# Reading a nanobody interface on a hydrogenase chaperone

The surface this nanobody covers combines an exposed loop bearing a tyrosine and a histidine with neighboring strands that mix hydrophobic and charged side chains. It belongs to a HypC/HybG/HupF family hydrogenase formation chaperone from an unclassified Nocardia. All structures and binding effects here are computed, and none has been tested experimentally.

Target sequence: MCLGIPGRVLDILDGYHDQIALIDVSGEQRKVNIGLLGDDPARPGDWVIIHMGFVVEKTDEAGAAAVLDGLRLLQRGDQL

Starting nanobody: QVQLVESGGGLVQPGGSLRLSCVDSRSIPSASLDNWYRQAPGKERELVAALIDGITTSYADSVKGRFTISRDNAKNTVYLQMRDLKPEDTAVYYCNLDELGSFEPGPWGQGTQVTVSS

A model of the two together, with the target as the first chain:
């Protein structure tokens, strides 16, 4: 089980050998290493799971929404 | 307060060399994407060199073969070694040290001026 943060790839940043993507995470953009995906690279529009600064898998909109909902519940519980 | 301090700029003739330094004033620098940018008057800021996870280097085409980025983790310092400088390299050079996946943007320095004049 991978603890990850869902996001959507916005762009593959120039100047980094296509290893760095700009990814939207709940409305805020982050630079993330996408080099672990090998022969199935992330592309703009893809839904992804981020762990420790890397994209570790690709998912879809439903999968990303499910992970996000789970994270929101954990965050509210931690603050209670 | 987090501050990066760039140094090593100056006035140099074409063909000369300079080494820029970027020192992170924080006690625990953990940035994993080290960048050097430059901005000439009237132009957009451009990425000049990057060091990805301390391993992979990347350079703008205009400086490839002439500039080298490196990092000394013991000194929390990132360097940009510039050789064979040209008038087109005249700019303010900025370092930016990002942590990949972080929700916080990496710090920027105030910049160091490099002037290459014949």
């Amino acid at each position: 089980m991978c603890l990850g943060i869902p996001g959507r790839v916005l762009d593959i940043l120039d100047g980094y050998h296509d290893q760095i993507a700009l990814i939207d995470v709940s409305g805020e953009q982050r630079k993330v290493n996408i080099g672990l995906l090998g022969d199935d690279p992330a592309r703009p529009g893809d839904w992804v799971i981020i762990h420790m600064g890397f994209v570790v898998e690709k998912t879809d909109e439903a999968g990303a929404a499910a992970v996000l909902d789970g994270l929101r519940l954990l965050q509210r519980g931690d603050q209670l | 307060q987090v501050q990066l301090v760039e140094s090593g700029g100056g006035l140099v003739q074409p063909g000369g060399s300079l080494r820029l330094s970027c020192v992170d004033s924080r006690s625990i620098p953990s940035a994993s994407l080290d960048n050097w940018y430059r901005q000439a008057p009237g132009k957009e800021r451009e990425l000049v060199a990057a060091l990805i996870d301390g391993i992979t280097t990347s350079y703008a085409d205009s400086v490839k073969g002439r500039f080298t980025i490196s990092r000394d983790n013991a000194k929390n310092t990132v360097y940009l070694q510039m050789r064979d400088l040209k008038p087109e390299d005249t700019a303010v050079y900025y370092c930016n040290l990002d942590e990949l996946g972080s929700f916080e943007p990496g710090p920027w320095g105030q910049g160091t001026q490099v002037t290459v004049s014949s």

Residues are numbered sequentially along each chain, without an antibody numbering scheme, and substitutions always refer to the binder.

At the start, binder L33, N35, L47, A50 and I52 surround target Y16, while binder S58 meets the adjacent G15 and H17. Binder D53 hydrogen-bonds to target N33, and CDR3 runs along target R30, K31 and V32. The starting design is the first running best.

## 1. Positions 53, 98 and 100

Q: In the model, do D53N, D98W and L100V tighten or loosen the complex?

A: They loosen it greatly. Binder D53 normally hydrogen-bonds to target N33, D98 forms a salt bridge with target K31, and L100 rests against target I20, K31 and V32. Tryptophan removes a charge and valine shortens a hydrophobic contact. Either could matter, but the variant has no reliable placement and the effects cannot be separated.

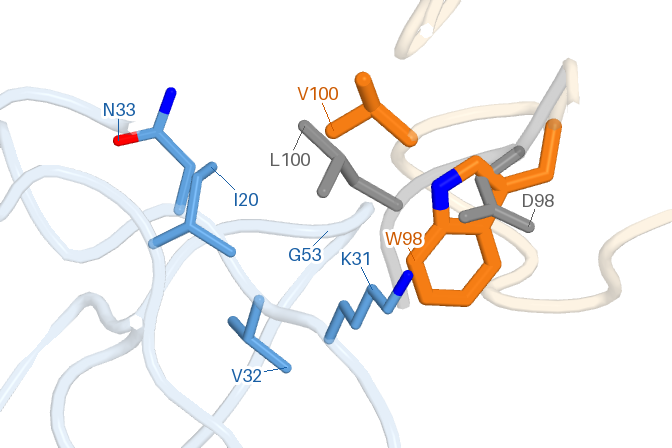
L100V and D98W overlaid on the earlier pose near target I20, K31 and V32, with old side chains gray, new ones orange and target residues blue. Only one of the repeated predictions is pictured each time, with dashes for its possible hydrogen bonds; only those that persist from model to model count as bonds in the text.

## 2. Positions 35, 53 and 58

Q: Is the N35L, D53Y, S58T variant worth synthesizing for tighter binding?

A: No, it is predicted to bind far worse. The original side chains hydrogen-bond to target Y16, N33 and the G15 backbone, respectively. Leucine cannot make such a bond, and tyrosine and threonine add bulk. Disrupting these polar contacts may explain why the model finds no dependable pose.

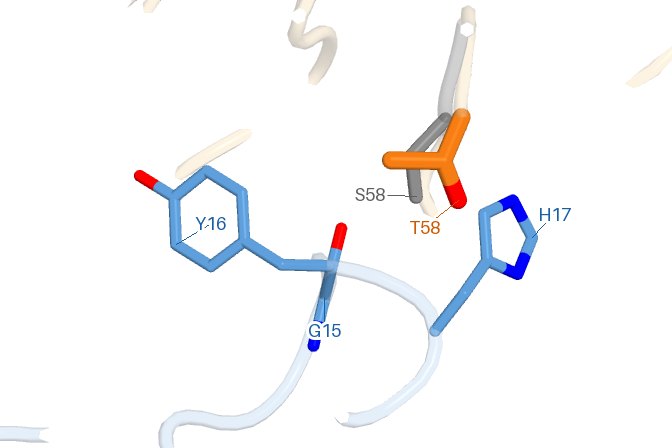
S58T overlaid on the earlier pose beside target G15, Y16 and H17.

## 3. Positions 33, 53 and 56

Q: Can the L33Y, D53T, T56L variant out-bind the running best?

A: No, it falls far short in the prediction. Binder L33 in CDR1 lies against target Y16, D53 bonds to target N33, and T56 only grazes target Q19. A large ring might crowd the Y16 site, although the uncertain pose leaves this unresolved.

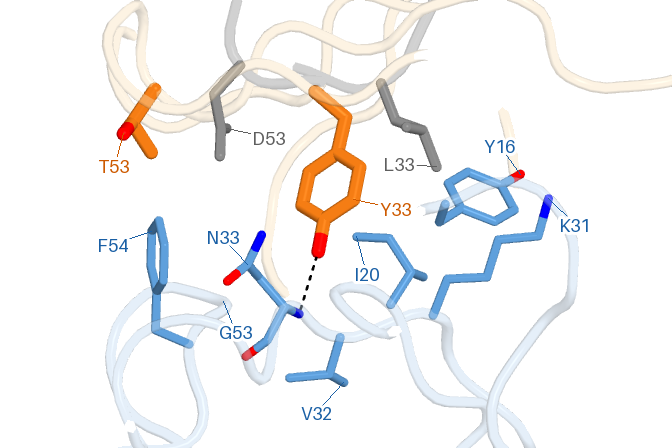
L33Y and D53T near target Y16, I20, N33 and F54.

## 4. Position 100

Q: Is it true that L100V would leave binding unaffected?

A: No, predicted binding drops, and the placement becomes uncertain. Leucine at this CDR3 position reaches target I20, K31 and V32. Valine is also hydrophobic, but it is shorter and branches next to the backbone, so it probably fills that space less well.

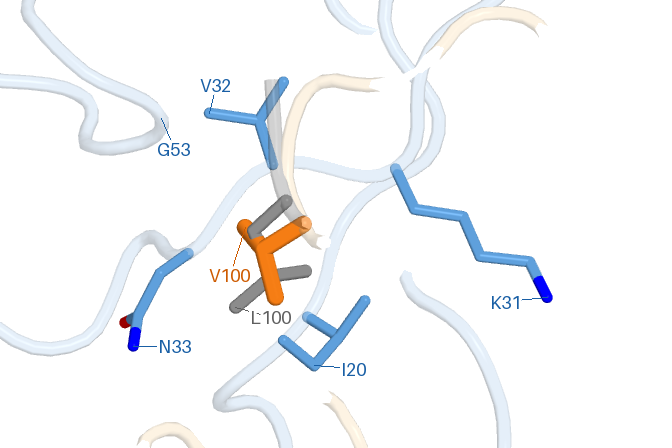
L100V beside target I20, K31 and V32.

## 5. Position 58

Q: Does S58K tighten or loosen the modelled complex?

A: It loosens it sharply, leaving no trustworthy pose. Binder S58 in CDR2 hydrogen-bonds to the target G15 backbone and sits against H17. Lysine's long, charged side chain seems poorly suited to replacing such a short-range contact.

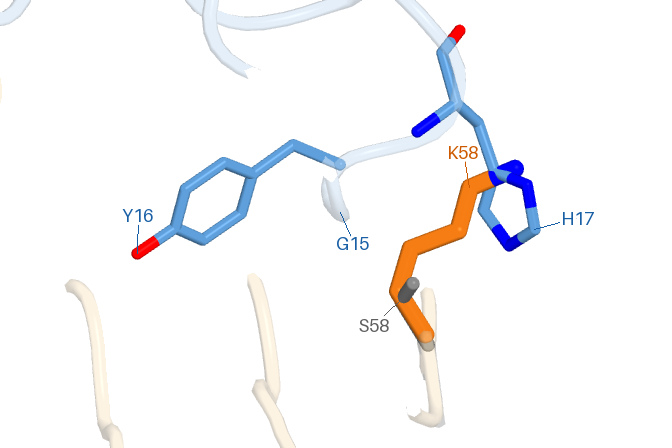
S58K overlaid on the earlier pose near target G15, Y16 and H17.

## 6. Positions 35, 58 and 100

Q: Would the N35Y, S58F, L100Q variant be worth making for tighter binding?

A: No, much weaker binding is expected, with no settled orientation. Aromatic rings replace the small side chains that bond to target Y16 and G15, while a polar amide replaces the leucine against target I20 and V32. Crowding and poorer hydrophobic contact are both plausible causes.

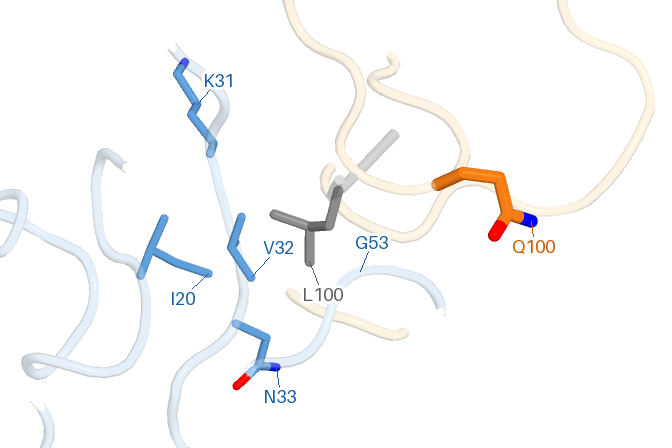
L100Q overlaid on the earlier pose near target I20, K31 and V32.

## 7. Position 103

Q: Can the F103Y variant out-bind the running best?

A: No, the prediction is about a tie. Both rings lie against target R30, and the added hydroxyl appears to contribute little. The starting design remains the running best.

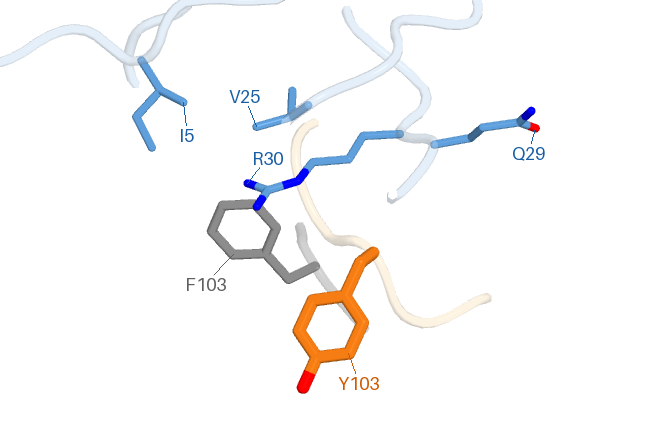
F103Y near target Q29 and R30.

## 8. Positions 33, 50 and 100

Q: Is it true that L33I, A50P and L100I would leave binding unaffected?

A: No, computed binding falls steeply and the pose is unreliable. Binder L33 and A50 flank target Y16, and L100 covers target I20, K31 and V32. Isoleucine keeps leucine's size but moves its branch, while proline constrains the backbone. Preserving hydrophobicity is apparently not enough.

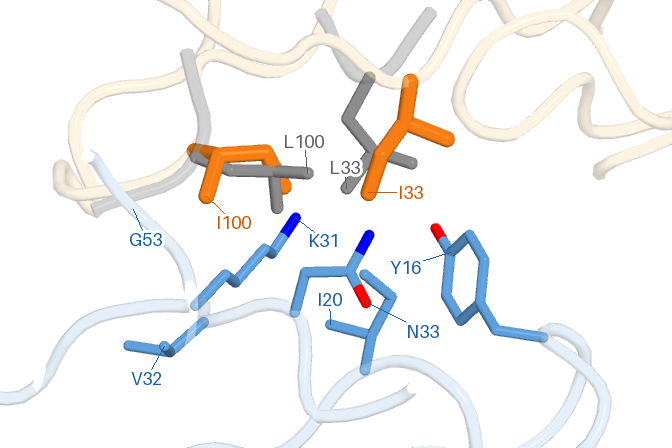
L100I and L33I near target Y16, I20, K31 and V32.

## 9. Position 103

Q: In the model, does F103R tighten or loosen the complex?

A: It tightens it. This CDR3 position trades a ring contact with target R30 for a salt bridge with target E28. Arginine's reach and positive charge suit that acidic partner, which probably explains the gain. F103R is carried forward in the new running best.

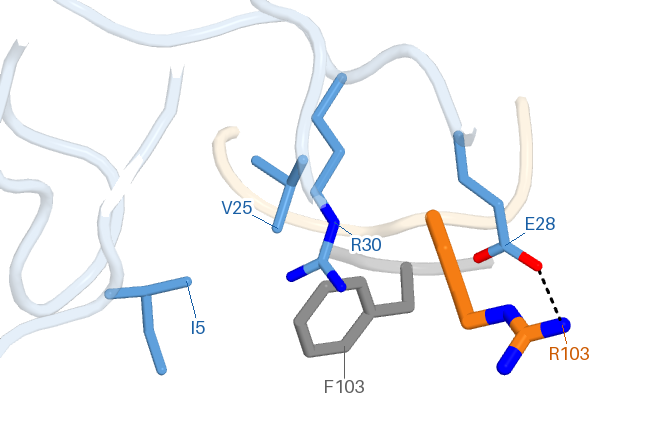
F103R near target E28 and R30.

## 10. Positions 33, 58 and 100

Q: Is the L33M, S58E, L100R variant worth synthesizing for tighter binding?

A: No, its predicted binding is far weaker, and its placement is doubtful. Methionine changes the shape against target Y16. Glutamate cannot donate serine's hydrogen bond to the target G15 backbone, and arginine puts positive charge near target K31. Any of these could contribute.

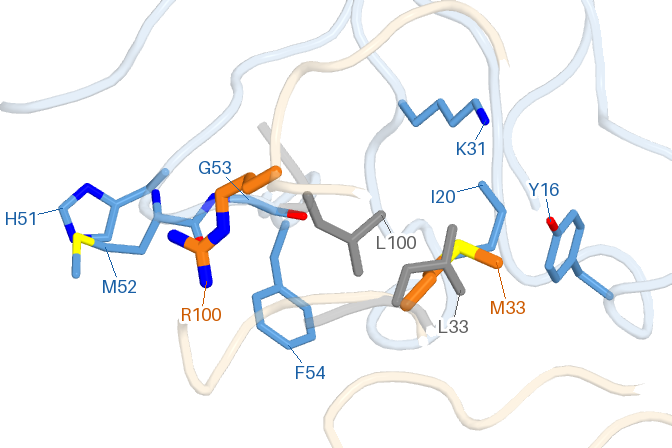
L100R and L33M overlaid on the earlier pose near target Y16, I20 and K31.

## 11. Positions 33, 52 and 103

Q: Can the L33V, I52E, R103E variant out-bind the running best?

A: No, it is expected to fall well short. Valine shortens the side chain against target Y16, and binder position 52 turns acidic where it met target Y16, Q19 and I20. R103E reverses the charge facing target E28. Lost packing and repulsion are reasonable suspects, but no firm pose emerges to check them.

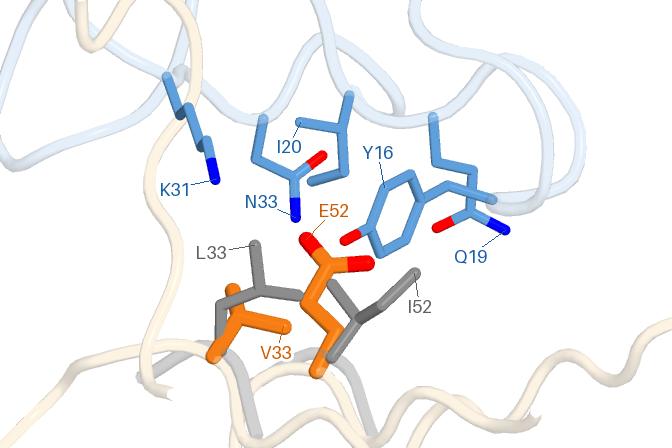
I52E and L33V overlaid on the earlier pose near target Y16, Q19 and I20.

## 12. Positions 33, 56 and 57

Q: Is it true that L33Y, T56S and T57D would leave binding unaffected?

A: No, predicted binding drops heavily, with no convincing placement. The binder's two threonines only brush target Q19 and H17, whereas L33 presses against target Y16. L33Y, also present in variant 3, is the likeliest culprit, though it is never tested alone.

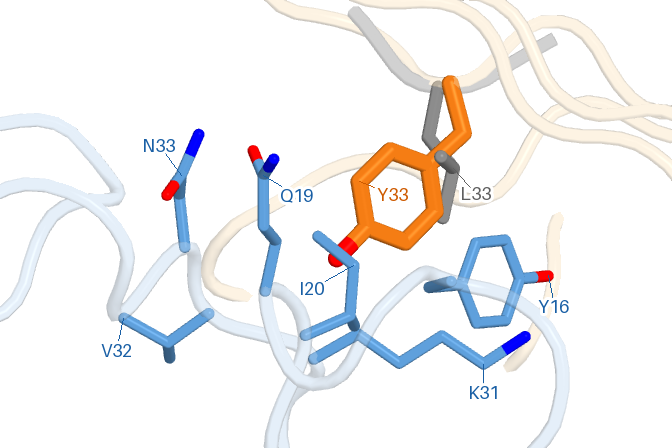
L33Y overlaid on the earlier pose near target Y16 and I20.

## 13. Position 52

Q: Does I52L tighten or loosen the modelled complex?

A: It loosens it greatly, and the pose becomes uncertain. Binder I52 in CDR2 touches target Y16, Q19 and I20. Leucine has the same size and similar hydrophobicity, so the contacts do not explain a loss this large.

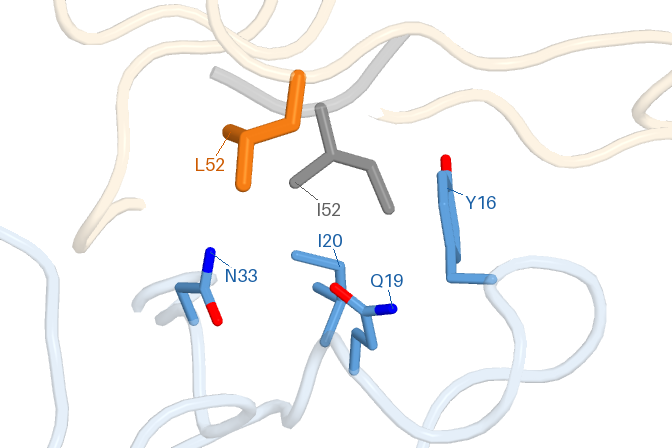
I52L overlaid on the earlier pose near target Y16, Q19 and I20.

## 14. Positions 53, 98 and 103

Q: Is the D53N, D98E, R103P variant worth making for tighter binding?

A: Yes, probably, since predicted binding improves. Binder N53 keeps the hydrogen bond to target N33 and the contact with F54. The longer E98 retains the salt bridge to target K31 and now also lies along that lysine. P103 gives up the salt bridge but nestles against target E28 and R30, possibly stiffening CDR3 too. No substitution can take sole credit, and all three enter the running best.

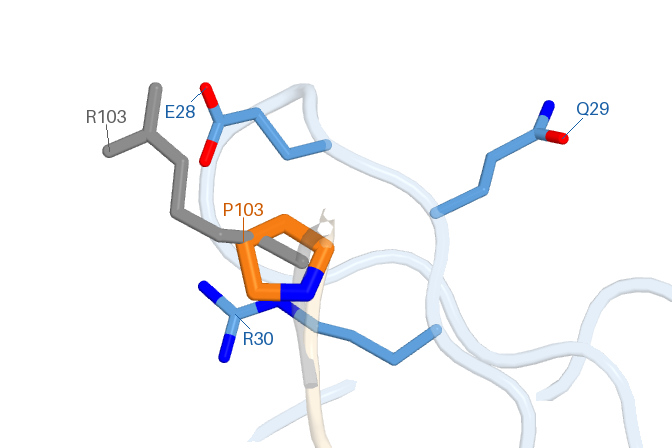
R103P beside target E28, Q29 and R30.

## 15. Positions 59, 100 and 102

Q: Can the Y59I, L100F, S102R variant out-bind the running best?

A: No, it falls far behind in the model. Binder position 59 loses its faint contact with target H17, and R102 only skims target Q29, R30 and K31. F100 keeps target I20 and V32 and gains N33 and G53, but loses K31. Elsewhere, binder N53 loses its bond to target N33, and P103 leaves target E28 and R30. The larger side chains may be shifting the binder out of place.

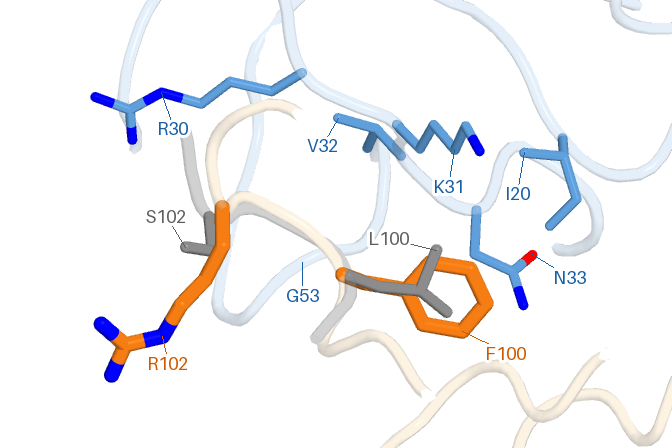
L100F and S102R near target I20, R30, K31 and V32.

## 16. Positions 31, 52 and 53

Q: Is it true that A31N, I52L and N53S would leave binding unaffected?

A: No, predicted binding rises. Binder A31 in CDR1 has no steady contact, whereas N31 hydrogen-bonds to the target M52 backbone and touches F54. Binder L52 adds target Q19 to this position's contacts with Y16 and I20, and S53 preserves those with target N33 and F54. Since I52L fares badly alone in variant 13, its effect seems to depend on its neighbors, perhaps including the smaller serine. All three are carried into the running best.

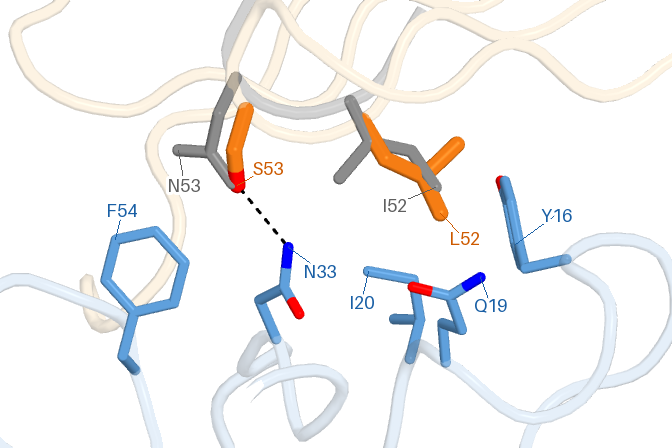
I52L and N53S near target Y16, Q19, I20, N33 and F54.

## 17. Positions 31, 33 and 52

Q: In the model, do N31G, L33I and L52I tighten or loosen the complex?

A: They loosen it considerably. Glycine gives up the contacts with target M52 and F54. Binder I33 keeps target Y16 and I20 and adds K31, while I52 keeps Y16 and I20 but loses Q19. Binder S53 also parts from target F54, and L100 from target I20. The spread of losses suggests that these positions support one another.

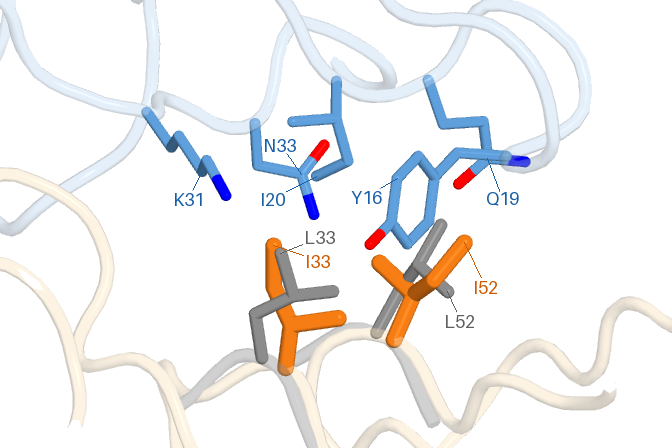
L52I and L33I near target Y16, Q19, I20 and K31.

## 18. Positions 33, 53 and 102

Q: Is the L33S, S53Q, S102K variant worth synthesizing for tighter binding?

A: No, it is predicted to bind far worse and cannot be placed reliably. Serine removes hydrophobic bulk against target Y16 and I20. Glutamine lengthens the side chain that bonds to target N33, and lysine adds positive charge where binder S102 grazes target Q29 and R30. Each is a possible liability.

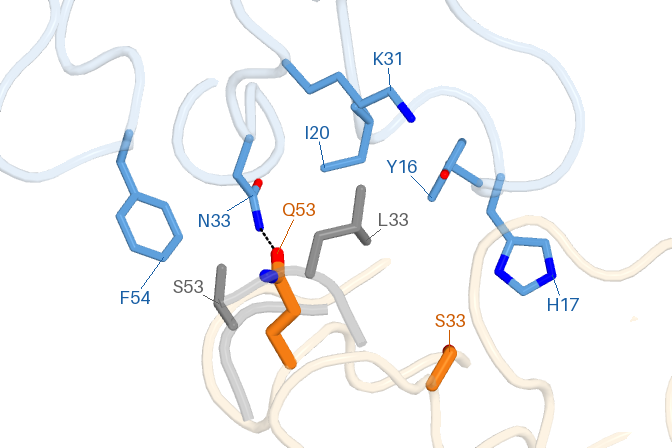
S53Q and L33S near target Y16, I20, N33 and F54.

## What this target wants

The best design overall is variant 16, which carries A31N, I52L, D53S, D98E and F103P relative to the start. It is predicted to bind far better than the starting nanobody, with a confidently modelled interface.

Final sequence: QVQLVESGGGLVQPGGSLRLSCVDSRSIPSNSLDNWYRQAPGKERELVAALLSGITTSYADSVKGRFTISRDNAKNTVYLQMRDLKPEDTAVYYCNLEELGSPEPGPWGQGTQVTVSS

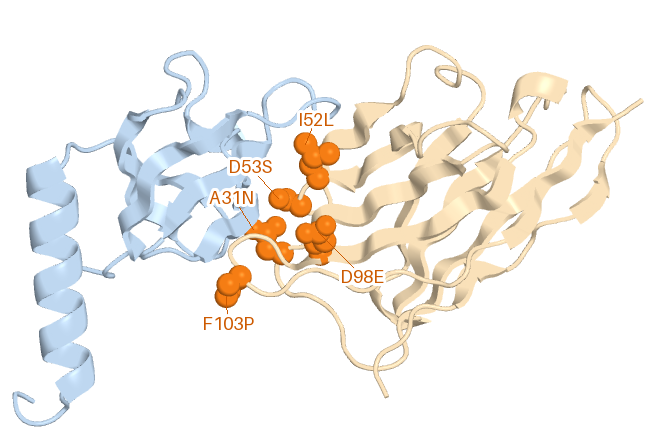
The final complex, with the target pale blue, the binder pale orange and side chains that differ from the start as orange spheres.

The predictions favor a close fit around target Y16, supplied by binder L33, L47, A50 and L52 with a hydrogen bond from N35. Leucine at 52 is favored only alongside other substitutions. Binder S58 suits the neighboring loop, bonding to the target G15 backbone and H17.

Along the strands, the models favor leucine at binder position 100 against target I20, K31 and V32, and an acidic residue at 98 for K31. Binder G101 adds backbone hydrogen bonds with target R30 and K31. Position 103 is more permissive: arginine pairs with target E28, and proline fits against E28 and R30. Compact polar residues suit binder positions 31 and 53, reaching the target M52 backbone and N33, respectively.

The predictions argue against shortening L100 to valine or putting lysine at 58. Every variant that replaces binder L33, N35, S58 or L100 fares worse, though most change several positions together. Keeping those residues, and avoiding added bulk or charge in their place, is the course the models favor.